# A nanobody interface with survivin isoform 5

The target was isoform 5 of baculoviral IAP repeat-containing protein 5 (survivin): MGAPTLPPAWQPFLKDHRISTFKNWPFLEGCACTPERMAEAGFIHCPTENEPDLAQCFFCFKELEGWEPDDDPIEEHKKHSSGCAFLSVKKQFEELTLGEFLKLVRETLPPPRSFIR

The starting binder was a nanobody (VHH): EVQLLESGGGLVQPGGSLRLSCAASGRTSHIRRMGWFRQAPGKGREFVATIILSNGDTYYGDSVKGRFTISRDNSKNTAYLQMNSLRAEDTAVYYCAAGEAAYLFPDDPEWYDYWGQGTQVTVSS

In silico complex, binder last:
């Protein structure tokens, strides 16, 4: 029995969806920052012409680049965005109860509006 | 600052086609997606389409699937909306939107950071 299919708007909450964003990622088997480990830490791959290894946390939108093979994605995420609520969740989205999910969304996701002047 | 400039709206007969363009200018280095919303009189903004700039992934509203195609040209910081098989219910002001979030909630206007002034599309016989 497979899990219910999520609407497209919610797919970034799934680790496998985040893994699928990593195309041409150079750090594969043997590295600390593999696509699986990047996705576990909340990252999606958002390459640009000048920043081919740019990664964004799907939840807090913090962006990091300049990755090296031995970088631990979770530790880099904590170091640069210690307030990200995704980092305090101890289990994957698929393992959350509905109540836990709603609490995460209500308490921590800011609407992305007030930074624009 | 980011500015979005829409063009290509107008009057068209049912079954016709239009192509909208949205050019982004200013400090565009943090934009991760561009999309379109539309608003008919007395209604809220309806999601039309979004494209992820890094890889070209697309998302469409149910009412336009199969008829509209979104595309982008990153070298020009421009998104395009090809609208085919237009119907009277497609009549609306079409707003270009851009966001710093790449994938989260592509159909929710509150999760887009920049907005154009809108371009009118009118489909009438």
């Amino acid at each position: 029995m497979g899990a219910p299919t999520l609407p497209p708007a919610w797919q970034p909450f799934l680790k496998d969806h985040r893994i699928s964003t990593f195309k041409n990622w150079p750090f594969l088997e043997g590295c600390a920052c593999t696509p699986e480990r990047m996705a576990e830490a909340g990252f999606i791959h958002c390459p640009t012409e000048n920043e081919p290894d740019l990664a964004q946390c799907f939840f807090c939108f913090k962006e990091l680049e300049g990755w090296e093979p031995d970088d631990d994605p979770i530790e880099e995420h904590k170091k640069h965005s210690s307030g990200c609520a995704f980092l305090s969740v101890k289990k994957q989205f698929e393992e959350l109860t509905l109540g836990e999910f709603l609490k995460l969304v209500r308490e921590t996701l800011p609407p992305p509006r007030s930074f624009i002047r | 600052e980011v500015q979005l400039l829409e063009s290509g709206g107008g009057l068209v007969q049912p079954g016709g086609s239009l192509r909208l363009s949205c050019a982004a200018s200013g400090r565009t280095s943090h934009i991760r997606r561009m999309g379109w919303f539309r608003q008919a009189p007395g209604k809220g903004r309806e999601f039309v389409a979004t494209i992820i700039l890094s890889n070209g992934d697309t998302y469409y509203g149910d009412s336009v699937k199969g008829r509209f195609t979104i595309s982008r040209d990153n070298s020009k910081n421009t998104a395009y909306l090809q609208m085919n098989s237009l119907r009277a219910e497609d009549t609306a002001v079409y707003y270009c939107a851009a966001g710093e979030a790449a994938y989260l909630f592509p159909d929710d206007p509150e999760w887009y950071d920049y907005w154009g002034q809108g371009t009118q599309v009118t489909v009438s016989s």

The site combined a hydrophobic surface (target P8, A9, W10, F13, F61 and L109) with more polar positions (target H17, Q56 and E63). CDR3 supplied most of the contacts, with support from CDR1 and CDR2. Residues are numbered sequentially along each chain, not by an antibody scheme.

All structures and binding effects were computed, and none was measured. Each variant was made from the running best, initially the starting design, and compared with it. Mutations were carried forward only where stated.

## The CDR3 core and neighboring loops

H30Y/L104G altered a CDR1 histidine that grazed target E63 and a CDR3 leucine that lay against target F13, F61 and L109. The predicted effect on binding was strongly detrimental, and the binder could not be placed reliably. Glycine probably left the hydrophobic surface uncovered and loosened the loop, although the two mutations were not separated.

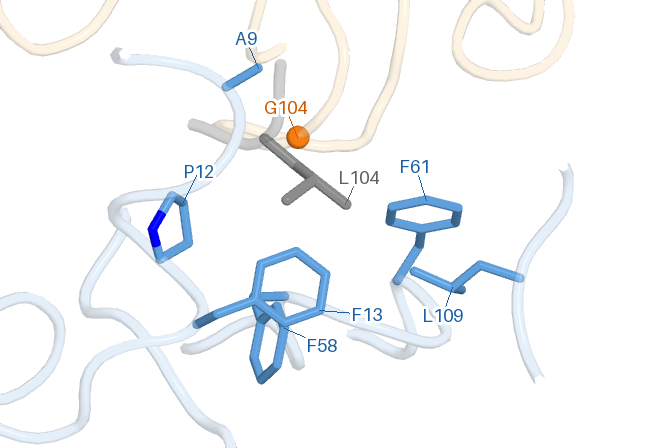
L104G near target F13, F61 and L109, with the old side chain in gray, the new residue in orange and target residues in blue. Dashes in these pictures mark polar contacts in a single prediction; some don't hold up in repeat predictions, and the text doesn't count them.

Y103W enlarged a CDR3 residue that contacted target P12, H17, T21 and I44. Owing to this mutation, the complex was predicted to weaken. Its geometry became uncertain, but the bulkier indole may have fitted poorly among these residues.

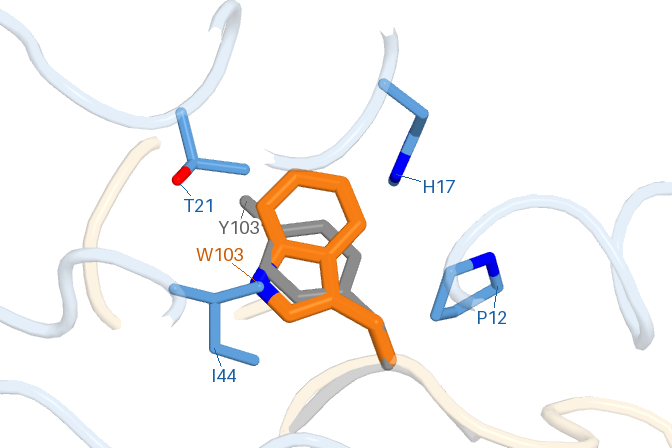
Y103W beside target P12, H17, T21 and I44.

S54A removed the hydroxyl from a CDR2 serine resting against target C46 and P47. The change was roughly neutral for modelled binding and was not retained. Alanine still touched target C46, suggesting that a small side chain sufficed without the hydroxyl.

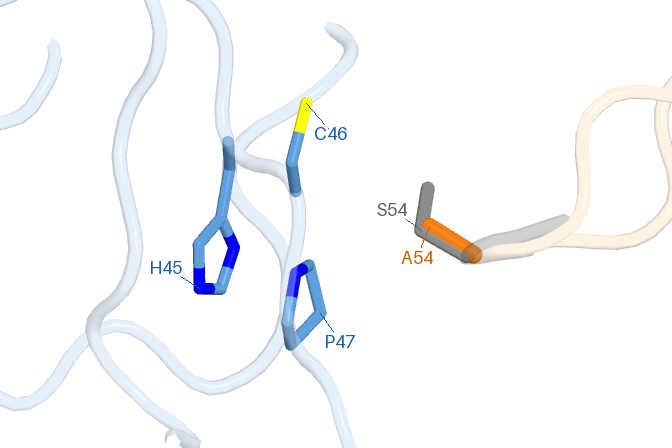
S54A next to target H45, C46 and P47.

Y103S removed the ring that met target P12, H17, T21 and I44. When introduced into this binder, it severely impaired predicted binding. No dependable complex emerged, perhaps because serine was too short to reach target H17 or cover I44.

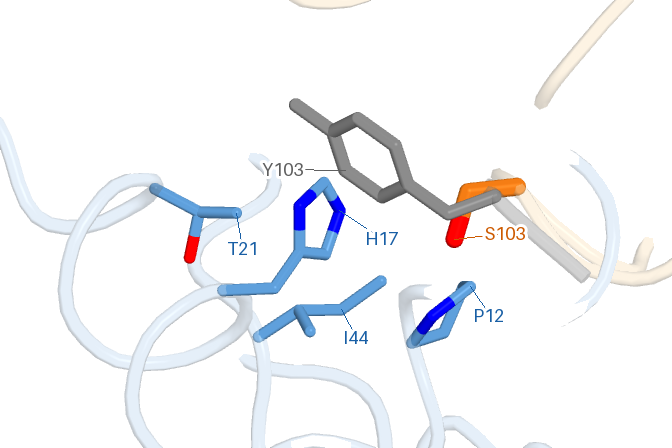
Y103S with target P12, H17, T21 and I44.

F105Y added a hydroxyl to a CDR3 ring that contacted target A9, W10, F13 and L109, at a position whose backbone hydrogen-bonded to that of target A9. In silico, the mutation was expected to lower affinity sharply. The binding mode was left unresolved, but burying a hydroxyl without a partner in such nonpolar surroundings would probably be costly.

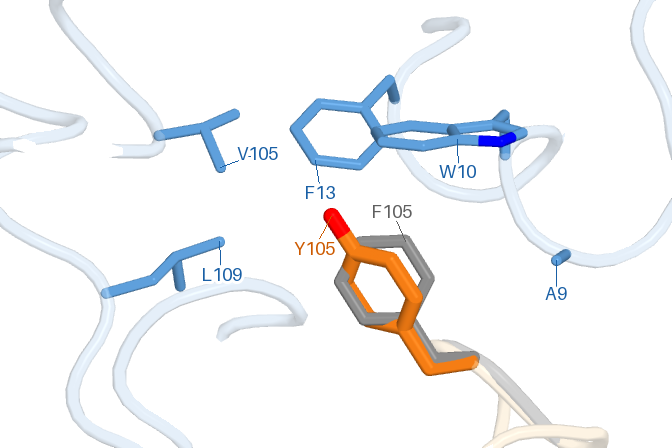
F105Y, laid onto the earlier design's pose, among target A9, W10, F13 and L109.

S54L/W111Q replaced the serine beside target C46 and P47 and a CDR3 tryptophan spanning target F61, L109, P110 and P112. The pair appeared highly detrimental to computed binding and gave no trustworthy structure. Lost aromatic packing, crowding by leucine, or both could have been responsible.

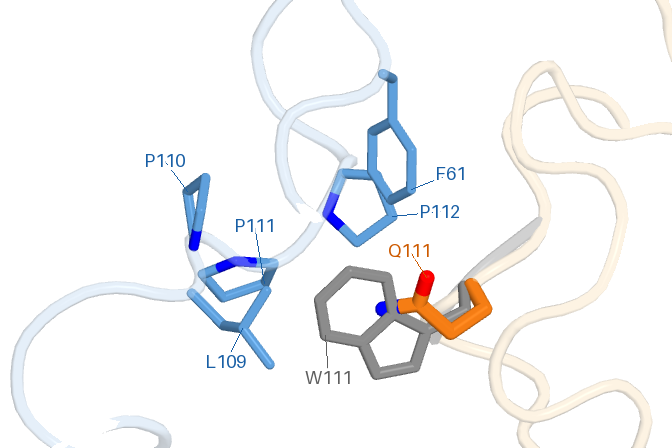
W111Q, superimposed on the earlier pose, near target F61, L109, P110 and P112.

A102L enlarged a CDR3 alanine whose backbone hydrogen-bonded to target Q56. Its effect on predicted binding was very unfavorable. The binder had no well-defined position, and leucine may have been too large to let the backbone approach target Q56.

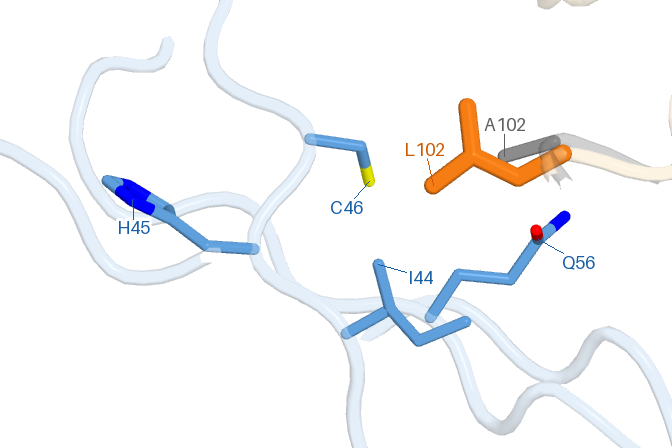
A102L beside target I44, H45, C46 and Q56.

## CDR3 along the target's helices and proline-rich segment

E110N exchanged a CDR3 glutamate, only marginally in contact with target P112, for a shorter, neutral amide. With this mutation the modelled complex strengthened, and the variant became the running best. The asparagine settled against target P112, possibly because an uncharged group was easier to bring close to a nonpolar proline ring.

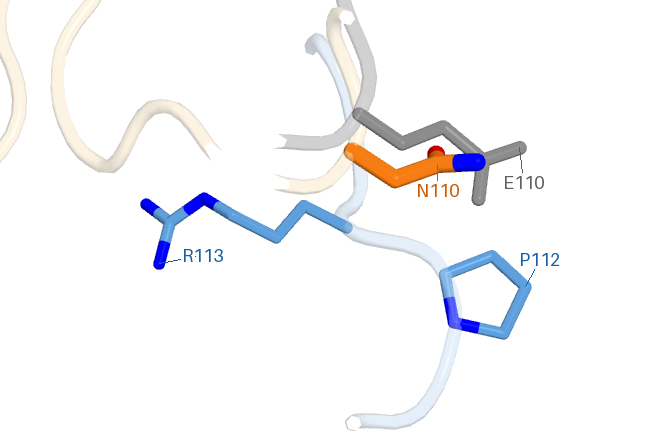
E110N next to target P112 and R113.

Y103F/D107Y changed the tyrosine adjoining target P12, H17, T21 and I44, along with a CDR3 aspartate that brushed target A9. The double change hurt predicted binding badly, leaving no reliable arrangement of the chains. Binder position 103 may have needed a polar group near target H17, but the added bulk at binder position 107 was an equally possible cause.

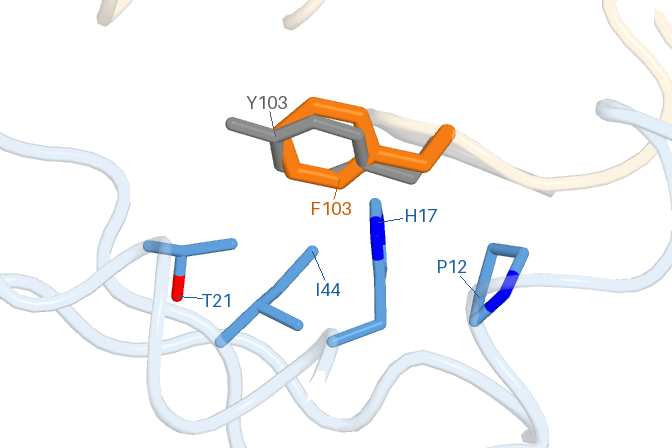
Y103F among target P12, H17, T21 and I44.

P106I replaced a CDR3 proline that rested on target A9. Introduced into the running best, it improved predicted binding and was carried forward with E110N. The isoleucine contacted target P8 instead. A larger hydrophobic side chain plausibly suited this nonpolar end of the helix, though release of the proline's backbone constraint may also have mattered.

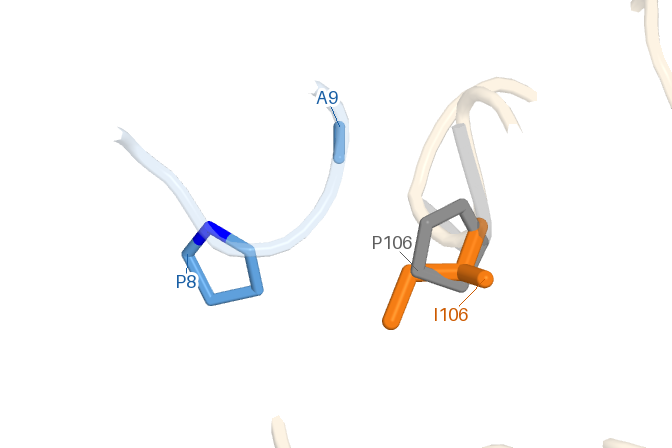
P106I beside target P8 and A9.

Y103E/W111F exchanged the tyrosine against target P12, H17, T21 and I44, and the tryptophan, which in the running best lay against target F61. In silico, the pair was expected to raise affinity, and both mutations were kept.

Binder E103 formed a hydrogen bond with target H17 while still touching I44, and binder F111 contacted target F61 and L109. Glutamate, like tyrosine, carries a polar tip at some distance from the backbone. Reach and polarity without excess bulk could thus account for the whole series at this position, since serine was short, phenylalanine nonpolar and tryptophan broad. Neither mutation was tested alone, however, so the gain belonged to the pair.

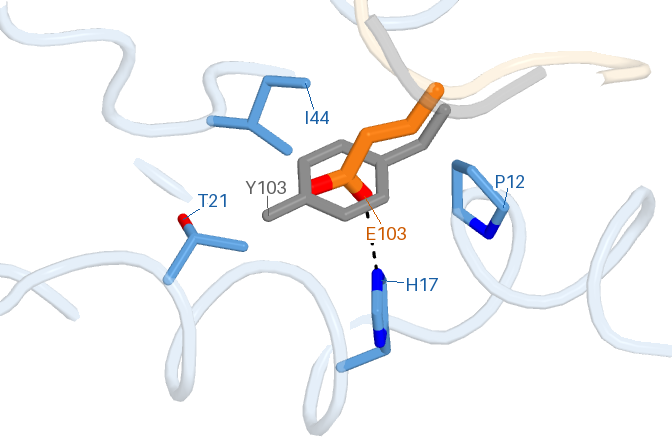
Y103E with target P12, H17, T21 and I44.

## Contacts around target F61, R113 and C46

A101D put a carboxylate on a CDR3 alanine that sat against target F61. It appeared severely detrimental to modelled binding, and no credible placement was obtained. The likely cost was stripping water from a charge pressed against an aromatic ring.

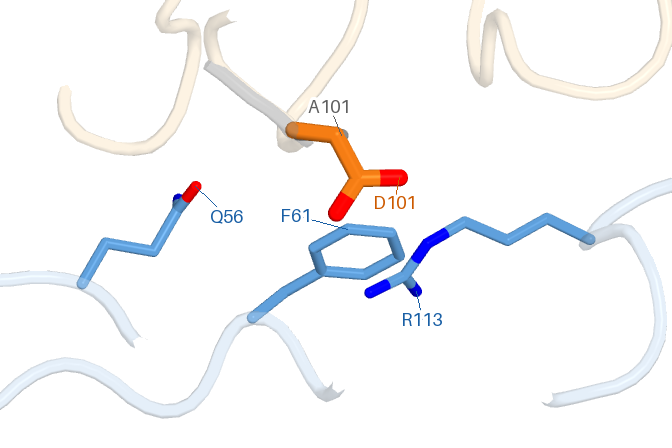
A101D, overlaid on the earlier pose, near target Q56, F61 and R113.

D113S removed a CDR3 aspartate that formed a salt bridge with target R113. The computed effect on binding was essentially neutral, so the aspartate stayed. Serine made only glancing contact with target P112, R113 and S114. The salt bridge presumably contributed little, as is common for ion pairs exposed to water.

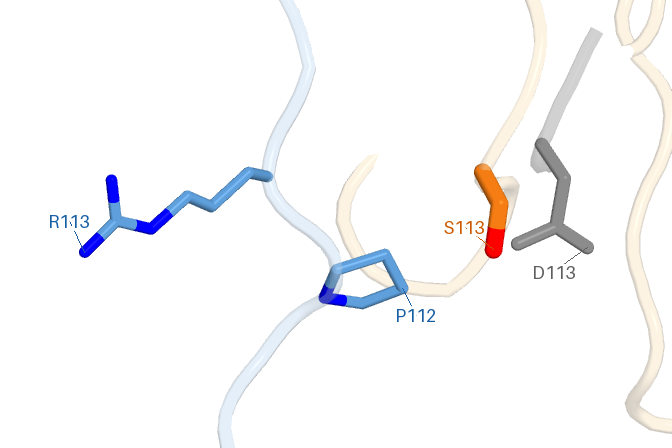
Binder D113S beside target P112 and R113.

S54D introduced a charge at the CDR2 serine, which now touched target C46. Owing to this mutation, the complex was predicted to weaken greatly, and its structure could not be assigned with confidence. Because alanine had been tolerated, the charge or added size of aspartate was a likelier cause than loss of the hydroxyl.

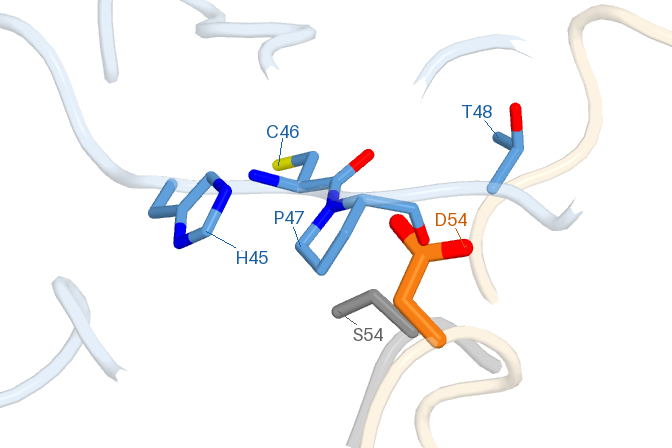
S54D, placed on the earlier pose, with target H45, C46, P47 and T48.

F111R replaced the binder ring that covered target F61 and L109. The change hurt predicted binding substantially and yielded no convincing complex. Arginine probably matched this hydrophobic patch poorly, in keeping with the earlier variant that carried glutamine here.

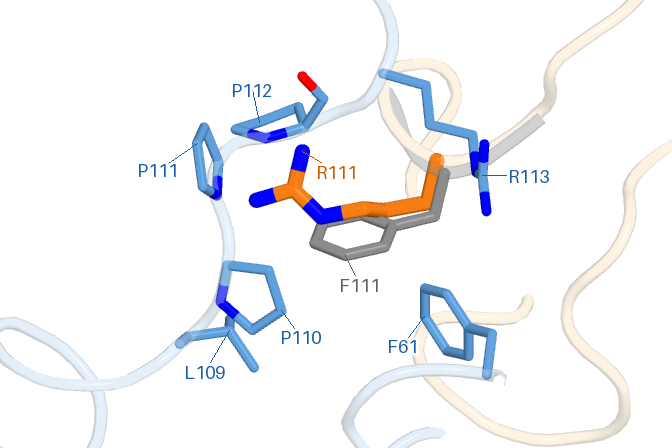
F111R, superimposed on the earlier pose, near target F61, L109, P110 and R113.

## The target's N-terminal helix and Q56

Y59E/F105V altered a CDR2 tyrosine lying on target P8 and the phenylalanine that contacted target A9, W10 and F13 and shared a backbone hydrogen bond with A9. When introduced together, the mutations greatly impaired predicted binding, and the binder's orientation became uncertain. Both removed aromatic surface from the same region, which probably explained the loss, though their shares were unknown.

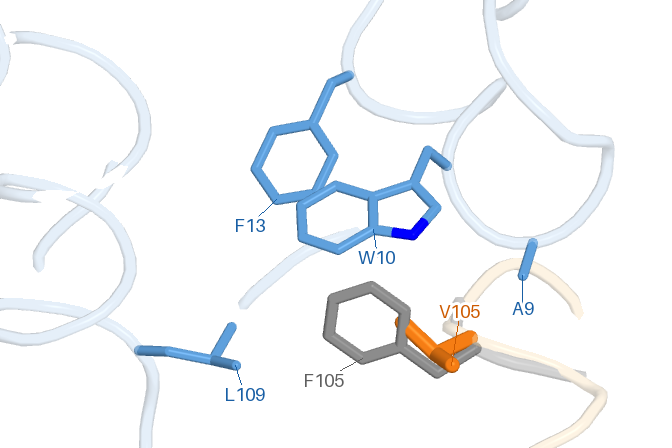
F105V, laid onto the earlier pose, among target A9, W10, F13 and L109.

E100K/I106F changed two CDR3 residues. The glutamate had made a backbone hydrogen bond to target Q56 and a salt bridge with target R113, while the isoleucine by then rested on target A9. In silico, the pair was expected to increase affinity, and it became the running best.

Binder K100 kept the backbone bond, and binder F106 covered both target P8 and A9. Nearby, binder L104 gained contact with target P12, whereas binder F105 ceased to pack against target A9. The salt bridges from binder positions 100 and 113 to target R113 both disappeared. Broader hydrophobic packing may have outweighed their loss, consistent with the neutral D113S result, but neither mutation could be credited individually.

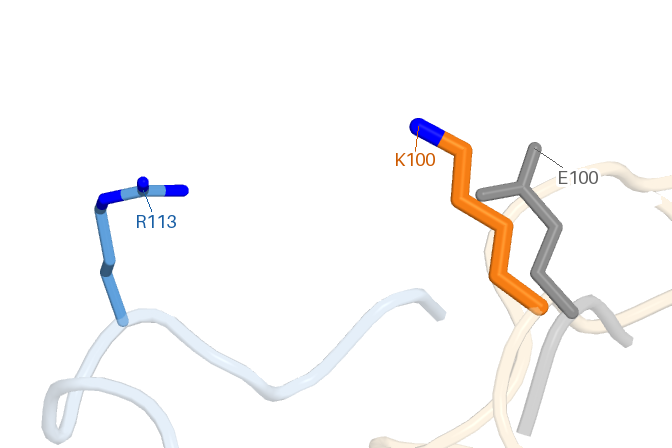
E100K near target R113.

## What the predictions favor

The best design overall carried E100K/Y103E/P106F/E110N/W111F. Its interface was modelled with confidence, and it was predicted to bind far better than the starting design.

Its sequence was: EVQLLESGGGLVQPGGSLRLSCAASGRTSHIRRMGWFRQAPGKGREFVATIILSNGDTYYGDSVKGRFTISRDNSKNTAYLQMNSLRAEDTAVYYCAAGKAAELFFDDPNFYDYWGQGTQVTVSS

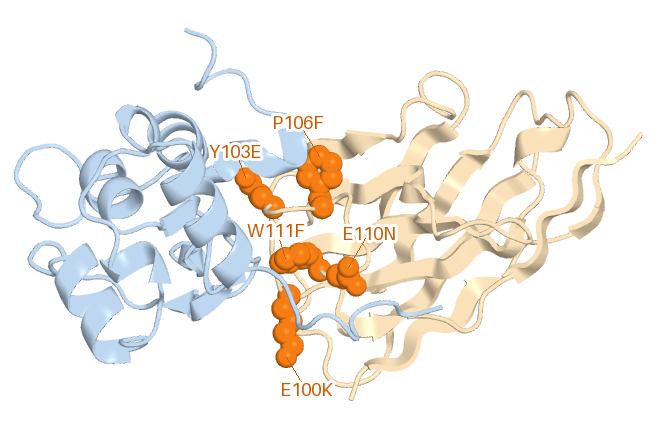
The whole final complex, with the target in pale blue, the binder in pale orange and side chains that differ from the start as orange spheres.

The predictions favored a hydrophobic CDR3 core. Binder L104 covered target P12, F13, F58 and F61, and binder F105 met target W10, F13 and V105 while hydrogen-bonding to the backbone of A9. Around them, a large nonpolar residue at binder position 106 suited target P8 and A9, and an aromatic ring at 111 suited target F61 and L109. Binder Y59 contacted target P8, though it was never varied alone.

Among the polar contacts, the predictions favored a long, polar-tipped side chain at binder position 103, facing target H17, and a neutral amide at 110 beside the target's prolines. Binder positions 100 and 102 held target Q56 through backbone hydrogen bonds. Binder R32 retained its untested salt bridge with target E63, whereas salt bridges to target R113 seemed dispensable.

Small, uncharged residues were preferred at binder positions 54, 101 and 102. The predictions argued against aspartate at 54 or 101, leucine at 102, serine or tryptophan at 103, a ring hydroxyl at 105 and arginine at 111. On the weaker evidence of paired mutations, they also disfavored trimming the hydrophobic side chains at 104 and 105.